# Shaping a minibinder against a SnoaL-like protein

A phenylalanine on a β-strand is the most distinctive residue of this site on the SnoaL-like protein from Silicimonas algicola. It shares the surface with isoleucines, a methionine and several arginines and glutamates.

Target sequence: MYETISSFLDDLSADMSYGDYAGVSERFFFPTIIFVVGRIIAVDTQEQLASIALAYGEELARAGMHGRRLKLNAVSLDREGRHVAHVTASYFDAAGDSLDESRFRYFLREVEGPLKIEMIEMIDLPSLLKDFGAPLLAIAR

Starting minibinder, 84 residues: MTLEEFLEELREEAEKGNAKVTILLVEKEKDKRKNMEVSPEEAIEIVEEFPEDAKVIETMGEDDNKRFFRVEGEDKTLYIQVER

Structure prediction before any mutation:
């Protein structure tokens, strides 16, 4: 399972890096539930999630971010038997220097085949996410 | 877990007075959502509006300080984060 989830995250990361936000949204169940500090956000549709991912990617680009790398730290099970991927996202500039990191969890399950994400918990809010929080909340509204 | 078991946990959190509760209430057919931070006492009032046989599903929380629950009713779903 660890290798399967690692491959899933590599594919997700590639879609994000190429700006394929439709591809990103296909890796999720809907509604997708996002837990952020002080807020729970339900994202109802692929179009809504793709819009959020695009806005997020645009804000990262404005901050000088050239790419994003996901590191799988651990896999566990929750009480419903979902796989919980514990992930660090590293954000880097065009020179390859690390600008920021965030920790989060993907809650994944298999229904009729491929893994998809059902829930996201955002653990850390680095300073870049302070600038992105308002657009995310506005879109998810 | 049962709805009553979950209510007892919320009552314990209300007595301690240290918990922050965040909810998202989704009313399925009305396309209505309520997303807010509430007291444990307010969360109890909301949960008590669910049928006695509503399912409560807990997920693993971070650092034992965060616990996540879903309360599934017939016409609505409640998502709850309890943070100490």
């Amino acid at each position: 399972m660890y290798e399967t989830i690692s491959s899933f995250l590599d594919d997700l990361s590639a879609d994000m890096s190429y700006g394929d936000y439709a591809g990103v949204s296909e890796r999720f169940f809907f509604p997708t539930i996002i837990f952020v500090v002080g807020r729970i956000i339900a994202v109802d549709t692929q179009e809504q999630l793709a819009s959020i991912a695009l806005a997020y990617g645009e804000e990262l680009a404005r901050a000088g971010m050239h790419g994003r790398r996901l590191k799988l730290n651990a896999v566990s099970l929750d009480r419903e038997g979902r796989h919980v991927a514990h992930v660090t996202a590293s954000y880097f500039d065009a020179a390859g220097d690390s600008l920021d990191e965030s920790r989060f969890r993907y809650f994944l399950r298999e229904v009729e085949g491929p893994l998809k994400i059902e829930m996201i918990e955002m653990i850390d809010l680095p300073s870049l996410l302070k600038d992105f929080g308002a657009p995310l909340l506005a879109i998810a509204r | 877990m049962t709805l009553e078991e979950f209510l007892e946990e919320l009552r314990e959190e209300a007595e301690k007075g240290n918990a922050k509760v965040t909810i998202l209430l989704v009313e399925k057919e009305k396309d209505k959502r309520k997303n807010m931070e509430v007291s444990p006492e307010e969360a109890i009032e909301i949960v008590e509006e669910f049928p006695e046989d509503a399912k409560v599903i807990e997920t693993m929380g971070e650092d034992d300080n965060k616990r996540f629950f879903r309360v599934e009713g017939e016409d609505k779903t409640l998502y709850i984060q309890v943070e100490r």

All structures and binding outcomes below were computed, and none was tested by experiment. Mutations always refer to the binder, and each variant was compared with its parent, the best design up to that point. The starting design had no reliably modeled position on the target.

## Variant 1

The N35->W/E62->D/R70->K variant was predicted to engage the target less strongly than the parent did. It put a bulky ring on binder strand 2, shortened an acidic loop residue and exchanged one positive side chain for another on strand 4. Neither design could be placed reliably, so contacts could not explain the decline.

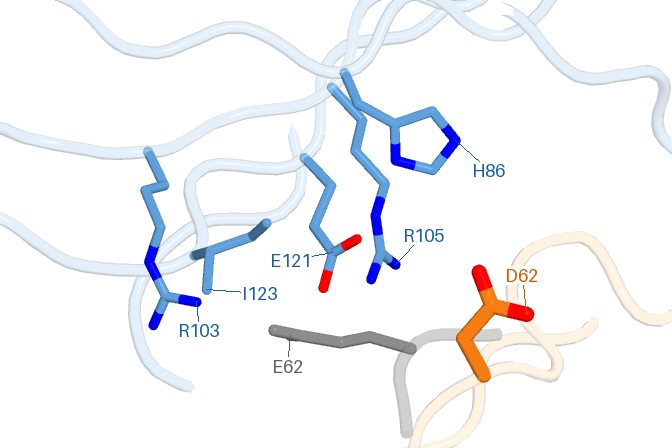
E62->D is shown with the old side chain in gray, the new one in orange, and target residues including H86, R105 and E121 in blue. In every panel, a dashed line is a polar contact in that particular model; the text counts only contacts that most of the models share.

## Variant 2

As a result of L24->I/K66->E/Y79->R, predicted affinity fell. The mutations moved a side-chain branch on binder strand 1, reversed a charge on strand 4 and replaced an aromatic ring with a positive group on strand 5. The binding geometry stayed uncertain, and no single mutation could be blamed.

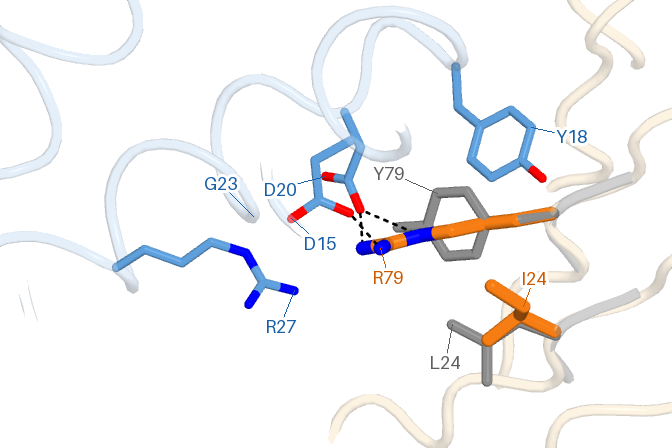
Y79->R and L24->I are shown with target D15, Y18, D20 and R27, with the old binder laid onto the new pose.

## Variant 3

L24->I alone was predicted to make a worse binder. Isoleucine matches leucine in size but branches closer to the backbone, so shape may have mattered on strand 1. There was no trustworthy complex in which to check this.

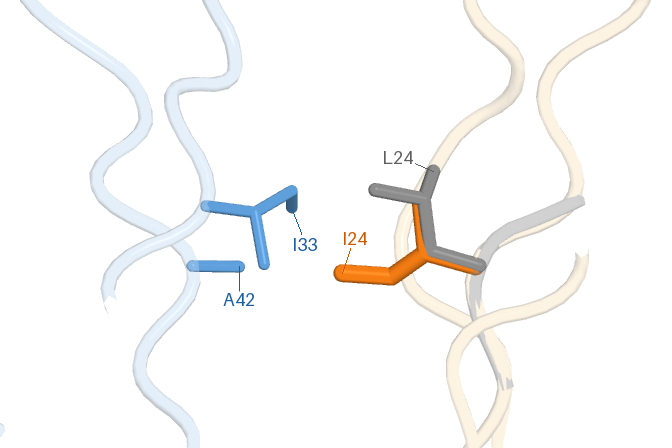
L24->I is shown with target I33 and A42, with the old binder superimposed on the new pose.

## Variant 4

The T59->I variant was predicted to engage the target about as strongly as the parent did. Replacing a hydroxyl made this loop residue more hydrophobic, and it now rested against target M119. The pairing was chemically reasonable but brought no clear gain, and the mutation was not kept.

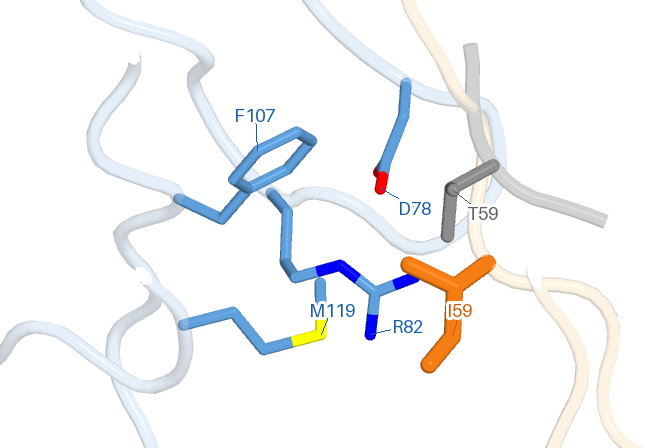
T59->I is shown with target D78, R82, F107 and M119.

## Variant 5

With E62->L, computed affinity was essentially neither gained nor lost. A binder loop exchanged a negative charge for a hydrophobic side chain, which by itself did not settle where the binder sat.

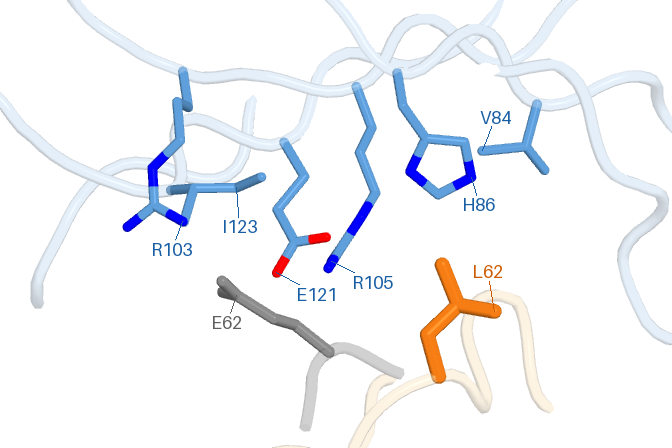
E62->L is shown with target V84, H86, R105 and E121.

## Variant 6

The prediction for R33->E/N35->K/R70->K pointed to a worse binder. Binder strand 2 had one charge reversed and another added, while strand 4 kept its positive charge. Without a dependable model of the complex, the cause remained open.

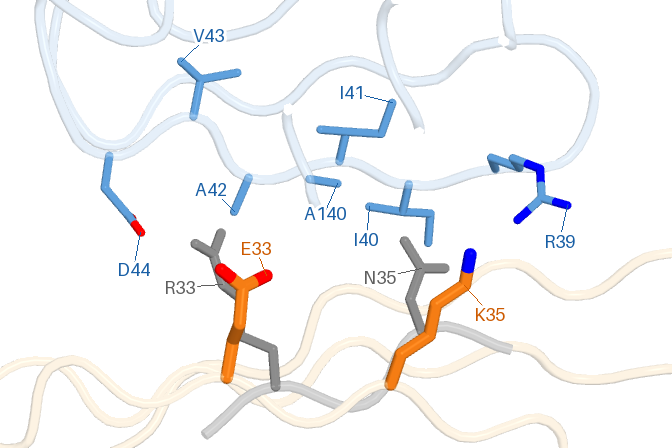
R33->E and N35->K are shown with target R39, I40, A42 and D44.

## Variant 7

The E58->Q/G61->A/R70->V variant was expected to bind about as strongly as the parent. Binder V70 only grazed target M119 from strand 4, and neither Q58 on strand 3 nor A61 in the loop found a consistent partner. Two charges were gone, but little packing took their place. The starting design remained the parent.

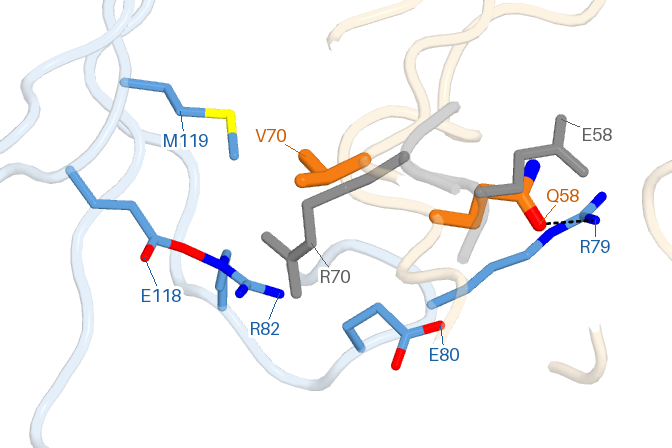
R70->V and E58->Q are shown with target R79, E80, R82 and M119.

## Variant 8

As a result of M60->G/E62->L/G73->S, predicted affinity rose, and this variant became the parent. All three mutations lay in loops, and the binder now took a defined position. Its L62 packed against target V84, H86 and R105, its G60 brushed target D78 and R82, and its S73 made no lasting contact.

Leucine suits a valine and the hydrocarbon stem of an arginine. Yet E62->L alone had been neutral, so at least one companion mutation seemed necessary. Perhaps the flexible glycine let the loop bring the leucine into place.

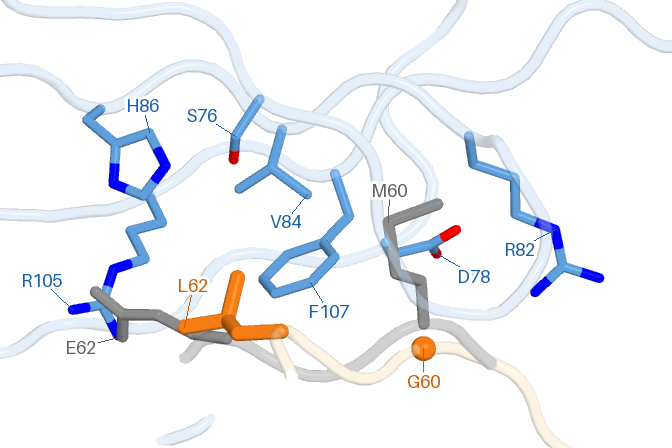
E62->L and M60->G are shown with target R82, V84, H86 and R105, with the old binder laid onto the new pose.

## Variant 9

Y79->L was modeled as a probable loss in binding. In the parent, this strand 5 tyrosine lay against target I33 and I40, whereas the leucine variant had no reliable placement. A broad ring probably covered the two isoleucines in a way that a smaller hydrophobic group could not.

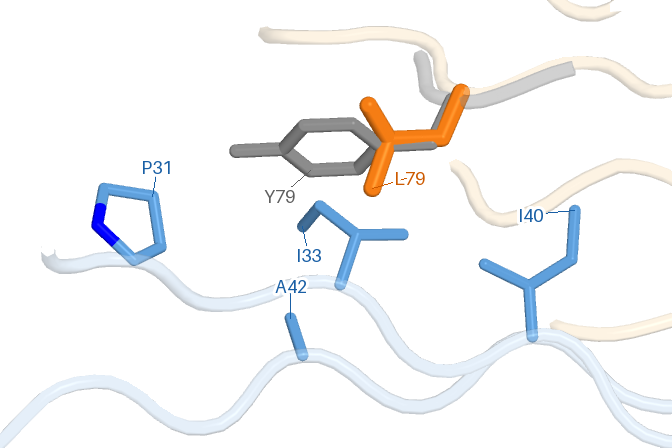
Y79->L is shown with target P31, I33, I40 and A42.

## Variant 10

The I23->T/L24->R/E37->M variant was predicted to engage the target far less strongly than the parent did. Binder L24 had packed against target I40 and A42, while binder I23 and E37 only skimmed target I40 and G38, respectively. After mutation, no dependable arrangement remained. Forcing arginine onto a nonpolar patch was the likeliest cause, although it was not tested alone.

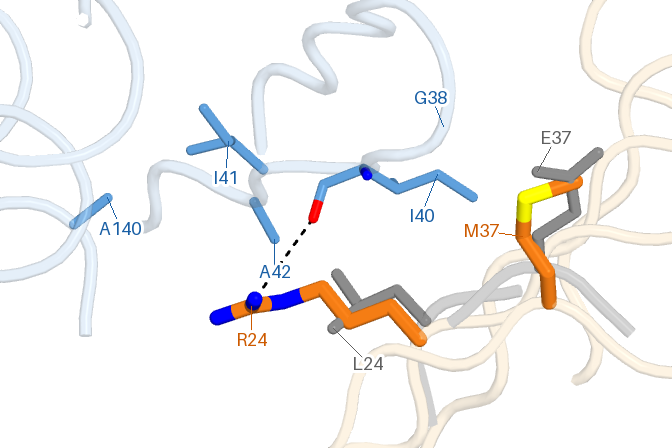
L24->R and E37->M are shown with target G38, I40, I41 and A42.

## Variant 11

With N35->Y, computed affinity dropped. The strand 2 asparagine had leaned on target R39 and hydrogen-bonded to the backbone of target I40. With tyrosine, the binder's position became uncertain. A compact amide can pair closely with an exposed backbone, and the long aromatic side chain presumably could not reproduce that geometry.

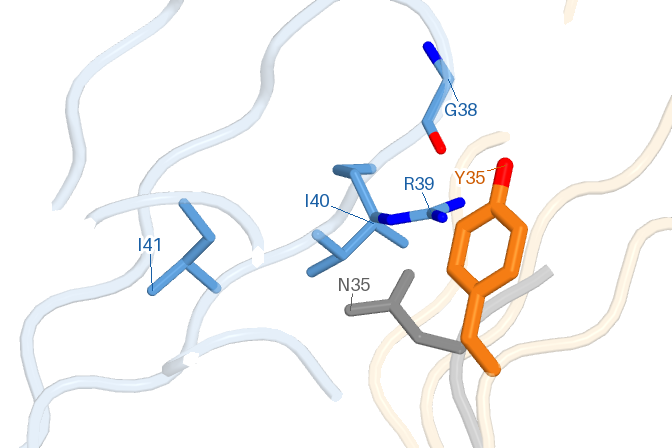
N35->Y is shown with target G38, R39, I40 and I41.

## Variant 12

I23->Q/L62->I/D64->Y was predicted to give a worse binder, and the complex was no longer well defined. In the parent, binder D64 had formed a salt bridge from its loop to target R79, which tyrosine could not replace. The other mutations reshaped the side chain lying on target V84, H86 and R105, and put a polar group where isoleucine had grazed target I40. Any of these could have contributed.

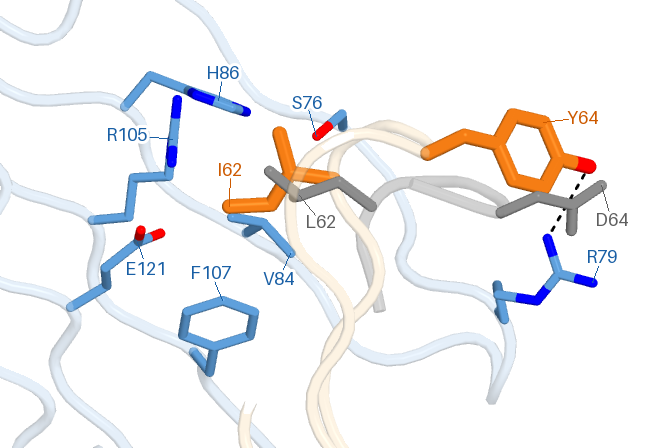
L62->I and D64->Y are shown with target R79, V84, H86 and R105.

## Variant 13

The I23->L/T59->I/Q81->L variant was predicted to engage the target more strongly than the parent did, and it was carried forward. Binder residue 59 kept its backbone hydrogen bond to target R82 and, as isoleucine, added packing against target M119. Binder residue 23 still only grazed target I40. On strand 5, residue 81 traded packing on target F35 for a light touch on I40.

The new hydrophobic contact was a plausible source of the gain. However, T59->I alone had been neutral in the starting design, so the credit belonged to the set.

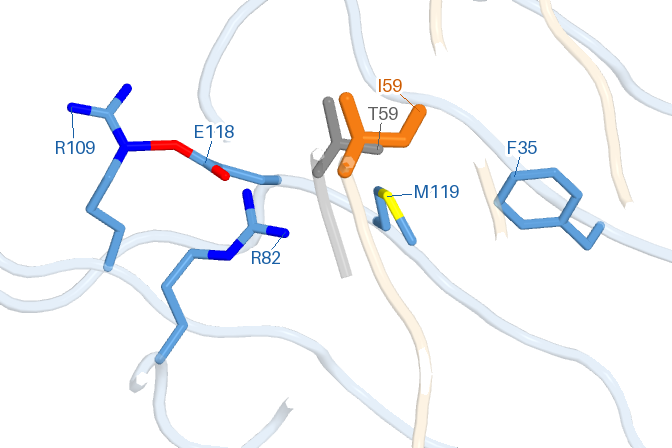
T59->I is shown with target F35, R82 and M119.

## Variant 14

After F68->I, predicted affinity was about unchanged, and the parent was retained. The strand 4 phenylalanine had contacted target F35 and E121, while isoleucine kept only F35. In this parent, a smaller hydrophobic group against the target's ring apparently sufficed.

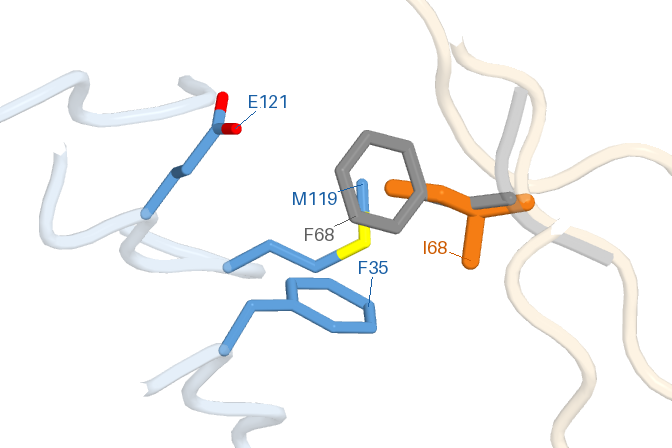
F68->I is shown with target F35, M119 and E121.

## Variant 15

L81->E was modeled as a probably neutral change and was not kept. Where leucine had brushed target I40, glutamate packed against target F35, presumably through its methylene groups. Elsewhere, binder K66 no longer sat close to the similarly charged target R105. Any benefit may have been offset by placing a carboxylate beside a nonpolar surface.

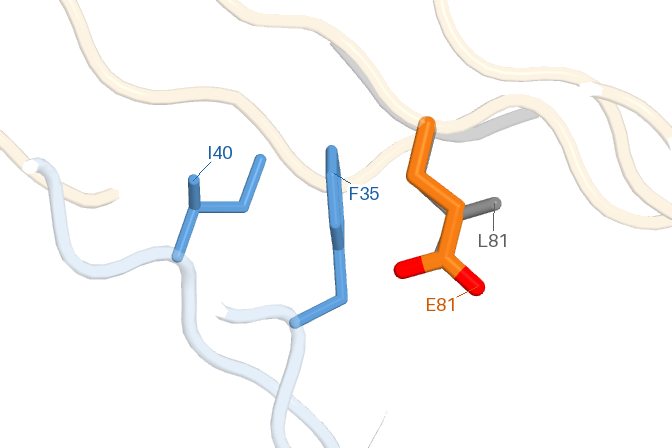
L81->E is shown with target F35 and I40.

## Variant 16

The K66->S variant was predicted to engage the target far more strongly than the parent did, and it became the new parent. The strand 4 lysine had formed a salt bridge with target E121 but also lay near the positive target R105. Serine had no steady contact with the target.

The nearby loop changed its grip. The backbones of binder G60 and G61 gained hydrogen bonds to target R82, and binder L62 reached target F35. Binder E58 lost its salt bridge to target R79, and binder I59 gave up its hydrogen bond to R82 and its packing on M119. Relief of repulsion may have helped, but variant 15 had also separated those charges without a net gain. The shorter side chain therefore probably also let the loop settle more favorably.

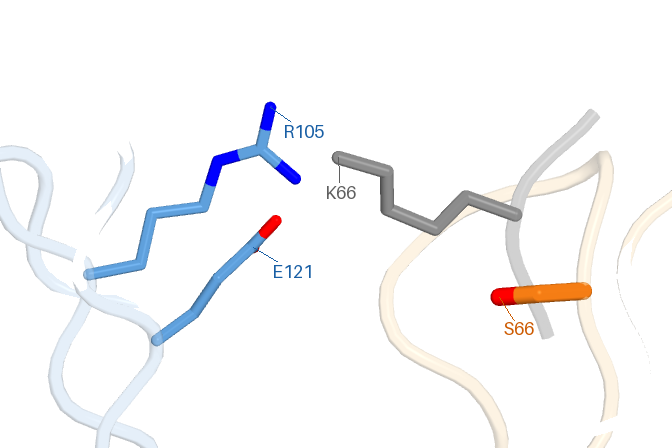
K66->S is shown with target R105 and E121.

## Variant 17

As a result of I59->V/G60->Q/F68->I, predicted affinity fell sharply, and the binder shifted on the target. Binder residues 60 and 61 lost their hydrogen bonds to target R82, leaving Q60 with only glancing contacts. Binder F68 had covered target I33, F35, I40 and M119, whereas I68 met F35 and E121. Packing between binder N35 and target R39, and between binder L62 and target F107, also disappeared.

New contacts did not compensate. Binder V59 lay against target F107 and M119, and binder I57 against target E80. Binder R70 formed a salt bridge with E80 but approached the positive target R82. Losing glycine may have disrupted the loop's shape, and F68->I, though neutral earlier, may have cost more now that the ring had more partners.

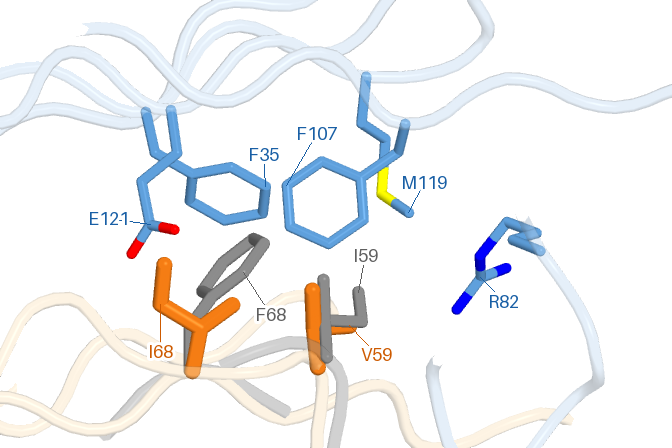
F68->I and I59->V are shown with target F35, F107, M119 and E121, with the old binder superimposed on the new pose.

## Variant 18

The prediction for R33->K/D63->I/F68->L was a far worse binder, with no reliable placement. From strand 2, binder R33 had hydrogen-bonded to the backbone of target A42 and formed a salt bridge with target D44. Lysine keeps the charge but lacks the branched head that suits this double role. The variant also lost the ring of binder F68, while binder D63 had only grazed target R105. The individual costs could not be separated.

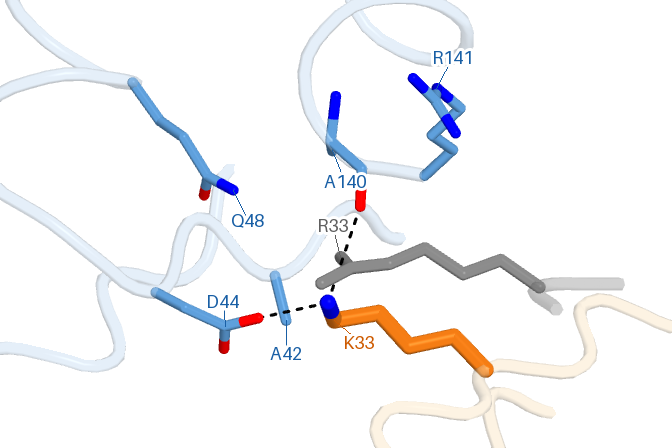
R33->K is shown with target A42, D44, Q48 and R141.

## The best design and what the target wants

Variant 16 was the best design, predicted to bind far more strongly than the start through a confidently modeled interface. It carried I23->L/T59->I/M60->G/E62->L/K66->S/G73->S/Q81->L.

Final sequence: MTLEEFLEELREEAEKGNAKVTLLLVEKEKDKRKNMEVSPEEAIEIVEEFPEDAKVIEIGGLDDNSRFFRVESEDKTLYILVER

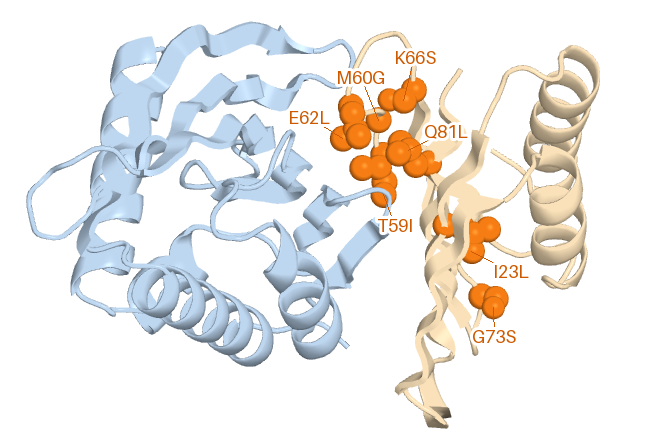
The final complex is shown with the target in pale blue, the binder in pale orange and the side chains that differ from the start as orange spheres.

The predictions favored a hydrophobic center over the target's strands. Binder F68 covered target I33, F35, I40 and M119, and binder Y79 lay on I33 and A42. Binder T22 and L24 packed against target I40, while binder L62 and L81 met target F35, with L62 also reaching F107 and E121. An aromatic ring was preferred at binder position 79 and leucine at 24 and probably 62. Phenylalanine was the safer choice at 68, whereas 81 tolerated glutamate.

Around this center, the models favored polar contacts involving backbone atoms. Binder R33 held target A42 and D44, binder N35 bonded to target I40, and the glycines at binder positions 60 and 61 offered their backbones to target R82. At binder position 66, a small neutral serine was strongly preferred, even at the price of a salt bridge.

The predictions argued against a lysine beside target R105, a bulky ring at binder position 35 and loss of the ring at 79. With less certainty, because the mutations came in groups, they also disfavored a charge at binder position 24, lysine at 33 and replacing the glycine at 60.